# Shaping a helical minibinder against FlaI

A tryptophan, the only one in the target sequence, sits in the largely helical site studied here. The target is the flagellar rod protein FlaI from Vibrio sp. 10N.286.49.B3, and the binder is an 84-residue minibinder with two helices. Nothing here is measured: all structures and outcomes are computed.

Target sequence: MDELNQLRDLDHQLMTKLHQSEINSEEISVLVDTREQRLNSILSKLAQDPSLKSCPQWHEAVVRTKTLLELMESETQRAGQALVKYRHGNKSVQQYKKFL

Starting binder: MTPEERERHRLAMREIREIRRRLRRRNRRDQRRLRRLIRAVIEASGGRPSPEEVERYTPLLKAERALFTLLPALLSLEIVKKYN

Each step substitutes binder residues in the reference, the best design so far, which is initially the starting binder. Substitutions carry forward only if the step comes out ahead in the prediction.

## 1. Asp30 to Ser

Q: Asp30, in the binder's first helix, has no steady target contact. What does serine do here?

A: It is predicted to improve binding greatly and joins the reference. Ser30 hydrogen-bonds to target Glu36, which also gains a salt bridge from binder Arg26. A neutral hydroxyl probably suits this acidic neighbor better than another negative charge.

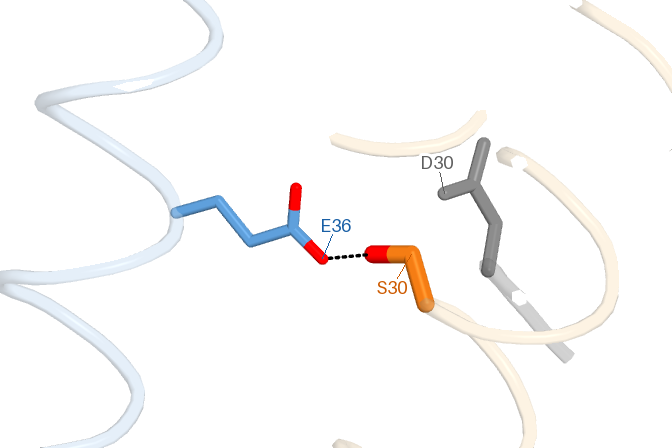
Asp30 to Ser near target Glu36, with the old side chain gray (old binder overlaid on the new pose), the new one orange and target residues blue. Only one of the repeated predictions is pictured each time, with dashes for its possible hydrogen bonds; the description keeps to bonds found in a majority of the models.

## 2. Ala44 to Gly

Q: Ala44, late in the first helix, rests against target Ala47. What happens without its methyl group?

A: Predicted binding is about the same. Gly44 only grazes target Ala47 and Pro50, so the methyl contact appears dispensable.

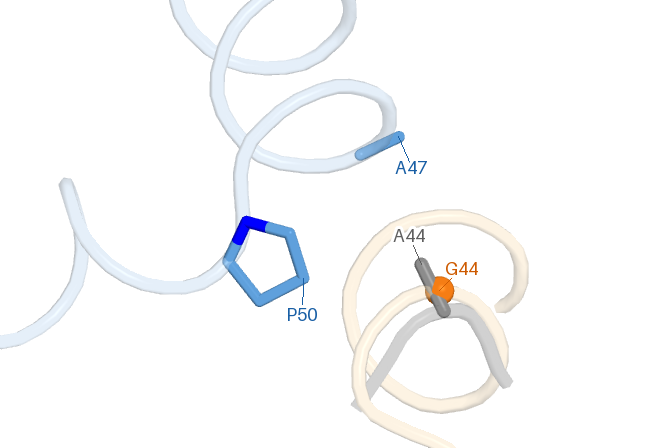
Ala44 to Gly, with target Ala47 and Pro50.

## 3. Ala66 to Gly

Q: Ala66, in the second helix, lies against target Met72. How does glycine fare here?

A: It comes out far behind in the prediction. Gly66 has no lasting contact, and the salt bridge from binder Arg26 to target Glu36 disappears. The methyl group probably provides useful packing, and glycine may also loosen the helix.

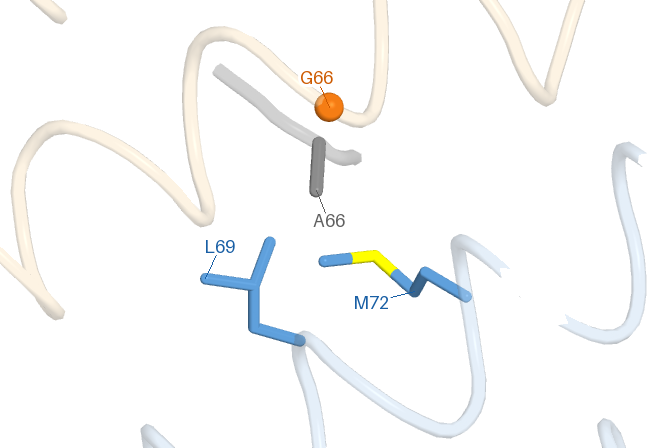
Ala66 to Gly, with target Leu69 and Met72.

## 4. Ala44 to Val

Q: What if Ala44, which touches target Ala47, becomes the larger, branched valine?

A: The predicted effect is strongly negative. Val44 reaches target Leu43, Leu46, Ala47 and Lys53, but the binder shifts, and its Arg26 and Ser30 lose their bonds to target Glu36. Since glycine is tolerated, the likely problem is bulk that displaces the helix.

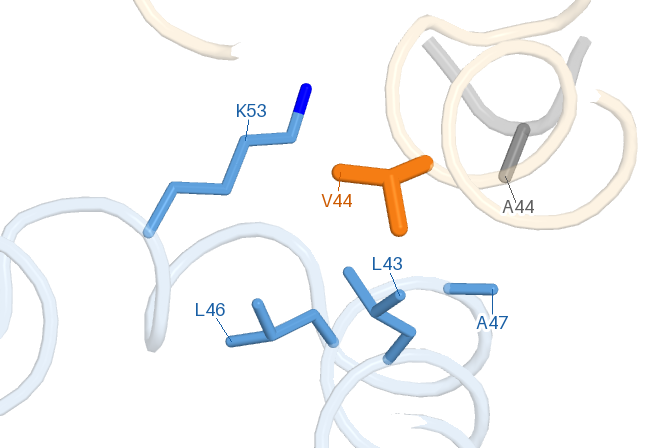
Ala44 to Val, old binder overlaid on the new pose, with target Leu43, Leu46, Ala47 and Lys53.

## 5. Glu78 to Ile

Q: Glu78, late in the second helix, hydrogen-bonds to target Ser25, including its backbone. What follows from substituting isoleucine?

A: The substitution is predicted to impair binding severely. Ile78 merely brushes Ser25. A hydrocarbon side chain cannot accept hydrogen bonds, which probably explains the loss.

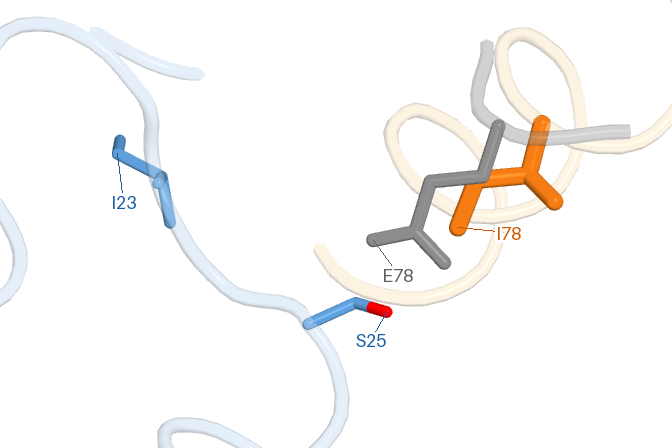
Glu78 to Ile, with target Ile23 and Ser25.

## 6. Arg20 to Tyr and Glu64 to Ser

Q: Arg20, in the first helix, leans on target Phe99, while Glu64, in the second, skims target Arg35 and Glu36. What do tyrosine and serine change?

A: The prediction is essentially level. Neither new residue holds a target contact, suggesting that the old contacts contribute little, although opposing effects could cancel.

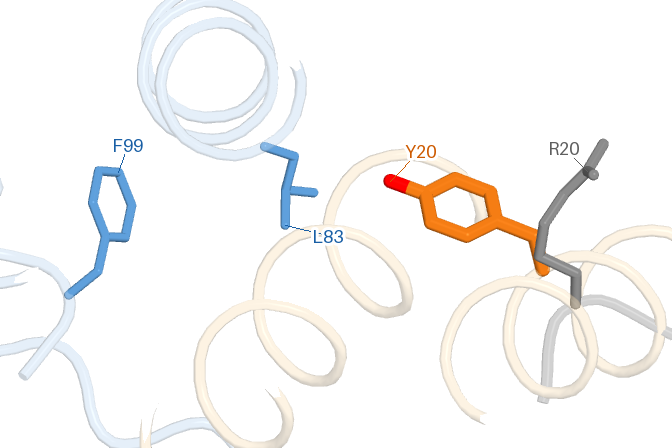
Arg20 to Tyr, with target Leu83 and Phe99.

## 7. Leu67 to Trp

Q: Leu67, midway along the second helix, sits against target Val32 and Met72. How does tryptophan compare?

A: Predicted binding hardly moves. Trp67 keeps those partners and adds target Leu14, Leu18, Ile28, Arg35 and Leu68. Binder Leu34, Phe68 and Leu70 each lose some packing, which may offset the ring's wider reach.

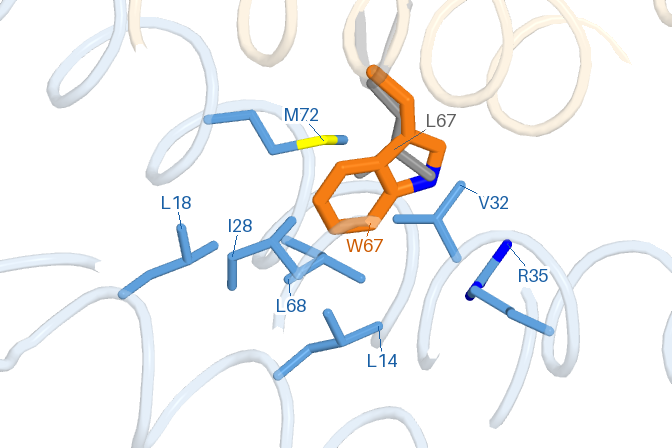
Leu67 to Trp, with target Leu14, Leu18, Ile28, Val32, Arg35, Leu68 and Met72.

## 8. Leu74 to Ile and Ser76 to Phe

Q: In the second helix, Leu74 meets target Ile23, Ser25 and Ile28, while Ser76 grazes target Leu83 and Phe99. What do isoleucine and phenylalanine bring?

A: The pair falls far behind in the prediction. Ile74 keeps the same partners, and Phe76 contacts target Leu83, Gln95 and Tyr96. These contacts do not explain the drop, and neither substitution can be singled out.

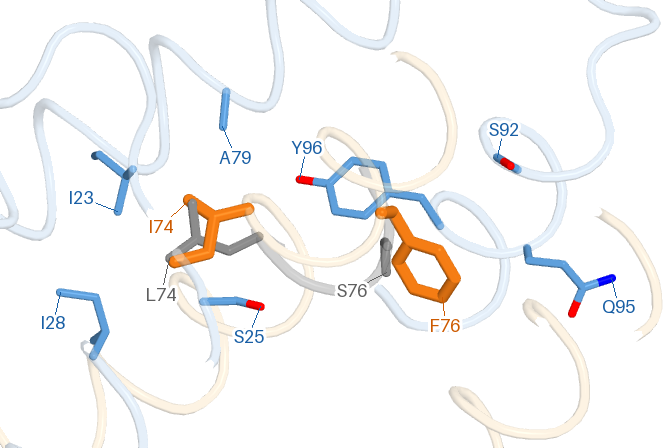
Leu74 to Ile and Ser76 to Phe, with target Ile23, Ser25, Ile28, Ala79, Ser92, Gln95 and Tyr96.

## 9. Glu64 to Asn

Q: Glu64 makes only glancing contact with target Arg35 and Glu36. What does neutral asparagine do?

A: The predicted effect is negligible. Like serine in step 6, Asn64 finds no steady partner. A negative charge seems optional here, perhaps because the neighboring target charges oppose each other.

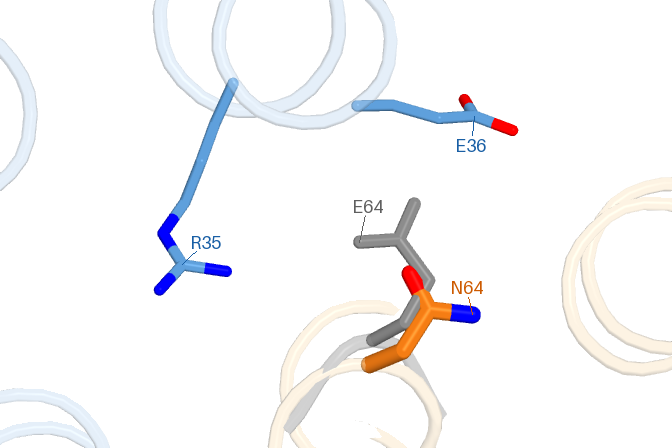
Glu64 to Asn, with target Arg35 and Glu36.

## 10. Leu34 to Phe and Ala66 to Thr

Q: Leu34, in the first helix, touches target Leu39, and Ala66 touches target Met72. What happens when both grow?

A: Together they are predicted to impair binding. Phe34 stays on Leu39, while Thr66 adds target Leu69 and Glu73. Binder Phe68 and Leu70 lose contacts, as they also do in neutral step 7, so the cause is unclear. Either substitution could be responsible.

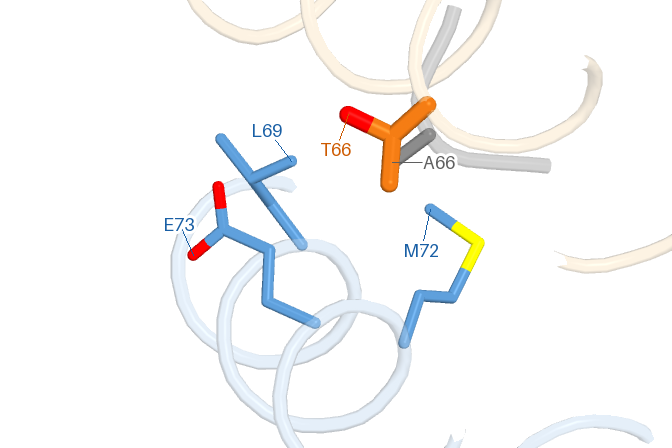
Ala66 to Thr, with target Leu69, Met72 and Glu73.

## 11. Val80 to Leu

Q: Val80, near the end of the second helix, nestles against target Leu83, Tyr86 and Tyr96. How does leucine fare?

A: It draws level in the prediction. Leu80 trades those partners for target Ser92, while binder Leu77 picks up target Tyr86, possibly compensating.

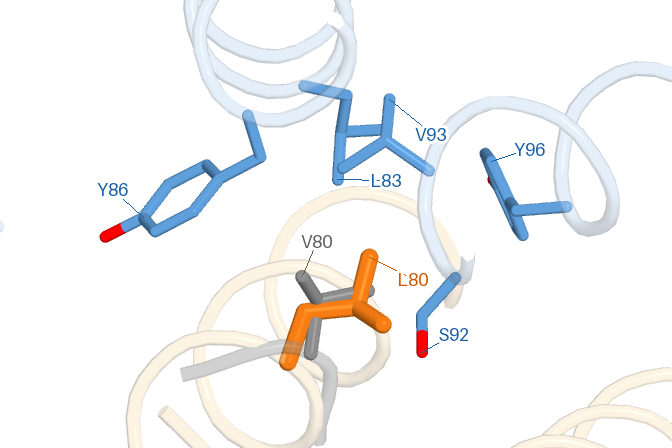
Val80 to Leu, with target Leu83, Tyr86, Ser92, Val93 and Tyr96.

## 12. Val41 to Tyr and Pro59 to Trp

Q: Val41, in the first helix, contacts target Leu43, Leu46, Ala47 and Lys53. Pro59, in the second, touches target Lys66. What do aromatic rings do here?

A: The predicted effect is negative. Tyr41 loses Leu43, and Trp59 adds target Val62. Binder Ser45 loses its hydrogen bond to target Lys53, and binder Tyr57 leaves target Trp58. One or both rings may crowd this end of the interface.

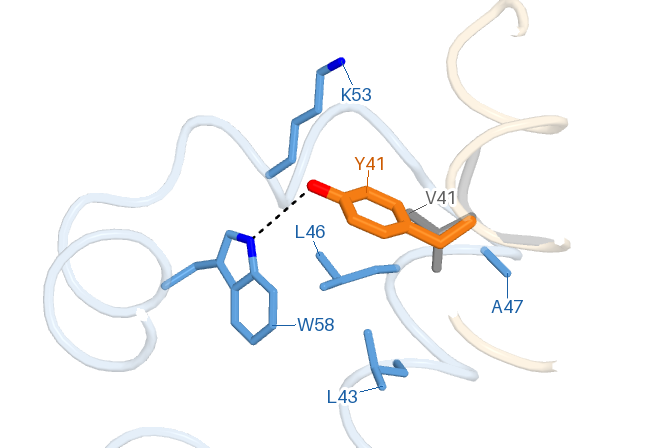
Val41 to Tyr, with target Leu43, Leu46, Ala47, Lys53 and Trp58.

## 13. His9 to Trp and Thr69 to Arg

Q: His9, early in the first helix, touches target Ser92 and Tyr96 and hydrogen-bonds to Gln95. Thr69, in the second, grazes target Thr76. What do the substitutions change?

A: Binding is predicted to stay much the same. Trp9 lies against target Arg87 instead, and Arg69 still only skims Thr76. The new packing may make up for the lost contacts.

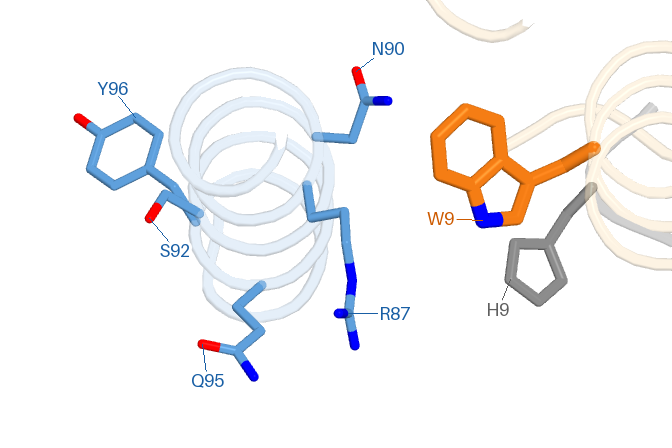
His9 to Trp, with target Arg87, Asn90, Ser92, Gln95 and Tyr96.

## 14. Leu60 to Ala and Leu71 to Lys

Q: In the second helix, Leu60 fits against target Leu39, Trp58 and Thr65, and Leu71 against target Ile28 and Ser29. How do alanine and lysine perform?

A: They are predicted to impair binding greatly. Neither keeps a steady contact, and the binder changes position. Shortening one leucine and replacing the other with a charge probably removes hydrophobic anchoring, though their shares cannot be separated.

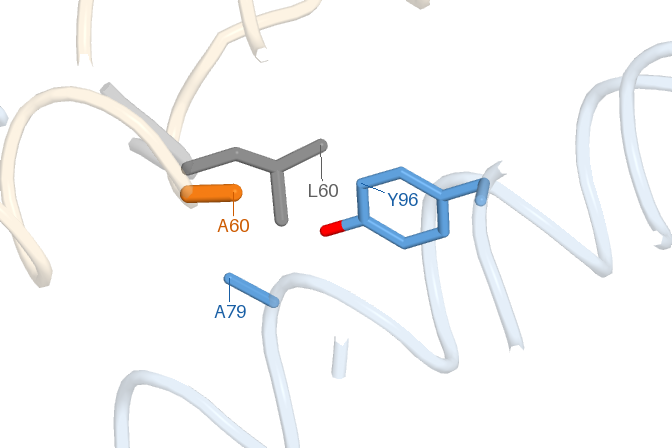
Leu60 to Ala, old binder overlaid on the new pose, with target Ala79 and Tyr96.

## 15. Arg33 to Tyr and Lys62 to Trp

Q: Arg33, in the first helix, lies along target Asn40, and Lys62, in the second, along target Leu69. What if both become aromatic?

A: The design lands far behind in the prediction. Tyr33 touches target Glu36, Leu39 and Asn40, while Trp62 stays on Leu69. Losing positive charge near the target's acidic residues may matter, but neither substitution is isolated.

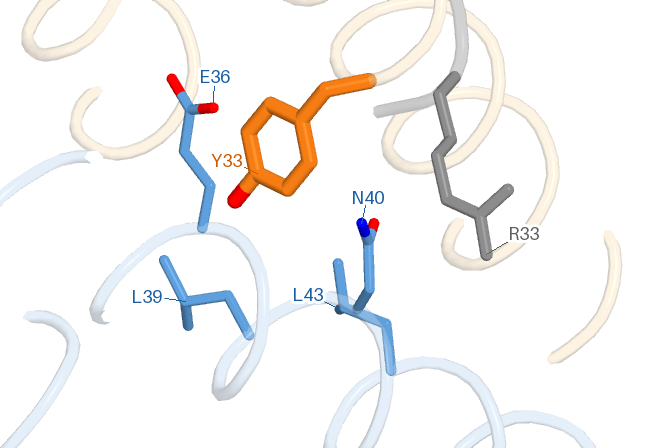
Arg33 to Tyr, with target Glu36, Leu39, Asn40 and Leu43.

## 16. Arg56 to Ala and Pro72 to Phe

Q: In the second helix, Arg56 brushes target Lys53 and Val62, and Pro72 has no lasting contact. What do alanine and phenylalanine do?

A: The predicted effect is positive, and both join the reference. Ala56 settles against Val62, Phe72 meets target Gln95 and Tyr96, and binder Glu5 gains a salt bridge to target Arg87. Aromatic packing, removal of a helix-disrupting proline or less repulsion near Lys53 could each help, so the credit stays with the pair.

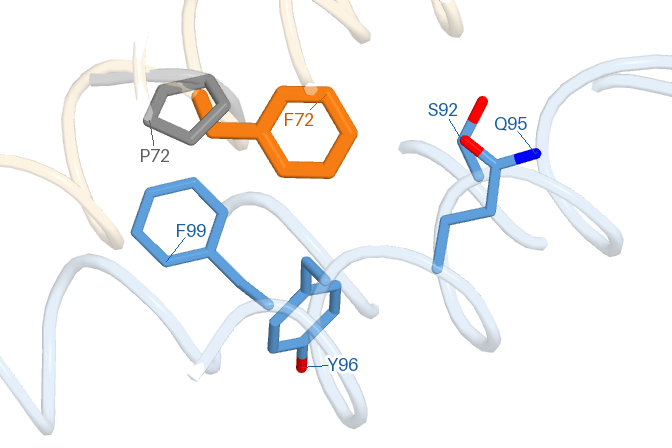
Pro72 to Phe, with target Ser92, Gln95, Tyr96 and Phe99.

## 17. Arg65 to Val

Q: Arg65, in the second helix, just reaches target Leu100, the last residue of that chain. How does valine compare?

A: The predicted effect is strongly negative. Val65 holds no target contact, the binder shifts, and its first helix loses contacts with target Arg87 and His88. The faint original contact cannot explain this; arginine may support the overall arrangement indirectly.

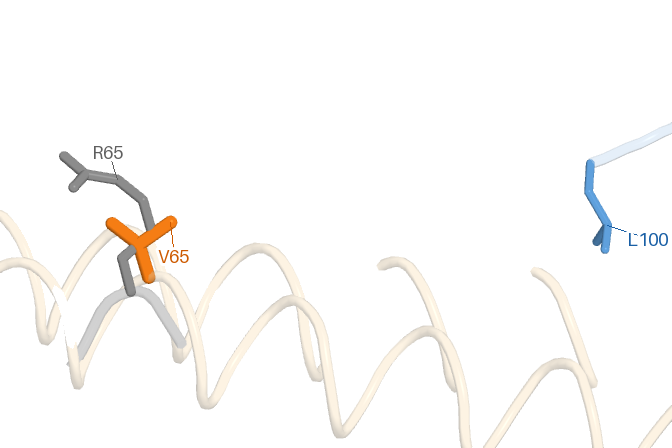
Arg65 to Val, with target Leu100.

## 18. Leu67 to Trp

Q: In the present reference, Leu67 contacts target Leu14, Val32 and Met72. What does tryptophan do in this setting?

A: The prediction again shows no real change. Trp67 adds target Arg35 and Leu68, while binder Glu5 loses its salt bridge to target Arg87. This patch seems to accept either hydrophobic side chain without rewarding size.

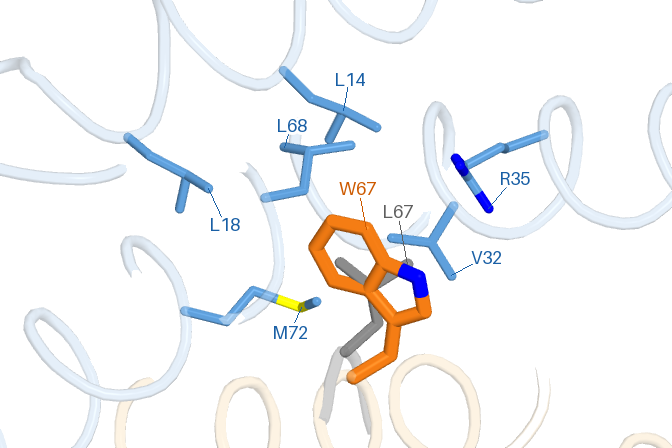
Leu67 to Trp, with target Leu14, Leu18, Val32, Arg35, Leu68 and Met72.

## 19. Lys81 to Arg

Q: Lys81, near the binder's C-terminus, rests on target Tyr86. What difference does arginine make?

A: It comes out about even in the prediction. Arg81 keeps Tyr86 and adds a salt bridge to target Glu22. The bridge may be too exposed to water to contribute much.

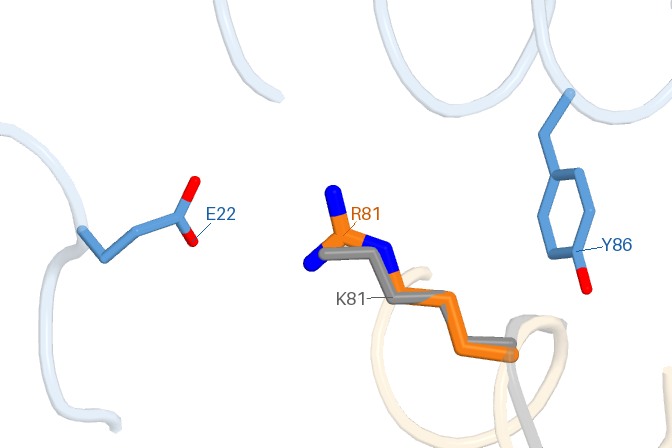
Lys81 to Arg, with target Glu22 and Tyr86.

## What FlaI wants from a binder

The best design carries Asp30 to Ser, Arg56 to Ala and Pro72 to Phe. It has a confidently modelled interface and comes out far ahead of the start in the prediction.

Final binder: MTPEERERHRLAMREIREIRRRLRRRNRRSQRRLRRLIRAVIEASGGRPSPEEVEAYTPLLKAERALFTLLFALLSLEIVKKYN

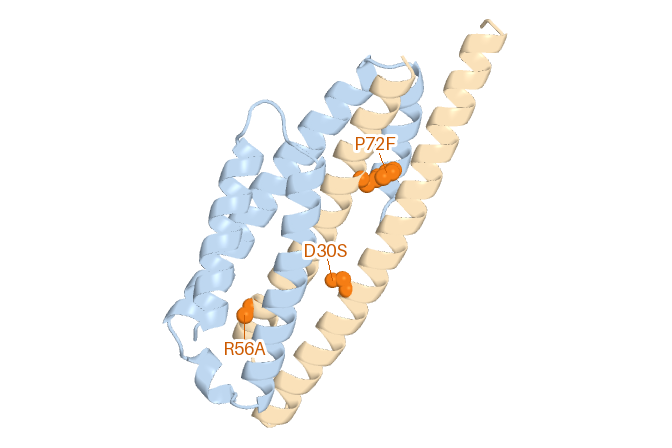
The final complex, with the target pale blue, the binder pale orange and side chains that differ from the start as orange spheres.

The predictions favor a hydrophobic face on the binder's second helix: Leu60 against target Leu39 and Trp58, Ala66 against target Met72, leucine or tryptophan at 67 against target Val32, and Leu71 near target Ser29. Ala56 by target Val62 and Phe72 by target Gln95 and Tyr96 are favored together. Evidence for the leucines at 60 and 71 is likewise joint.

Among polar binder residues, the predictions favor neutral Ser30 facing target Glu36, Glu78 accepting a hydrogen bond from target Ser25, and retaining Arg65. Binder positions 64, 80 and 81 tolerate the alternatives tried.

They disfavor aspartate at binder position 30, glycine at 66, isoleucine at 78, and valine at 65 or at 44, where a small residue fits. Paired substitutions that add aromatic bulk at 33 and 62, at 41 and 59, or that include phenylalanine at 34 or 76 also fall behind. Extra contacts alone do not bring better predicted binding.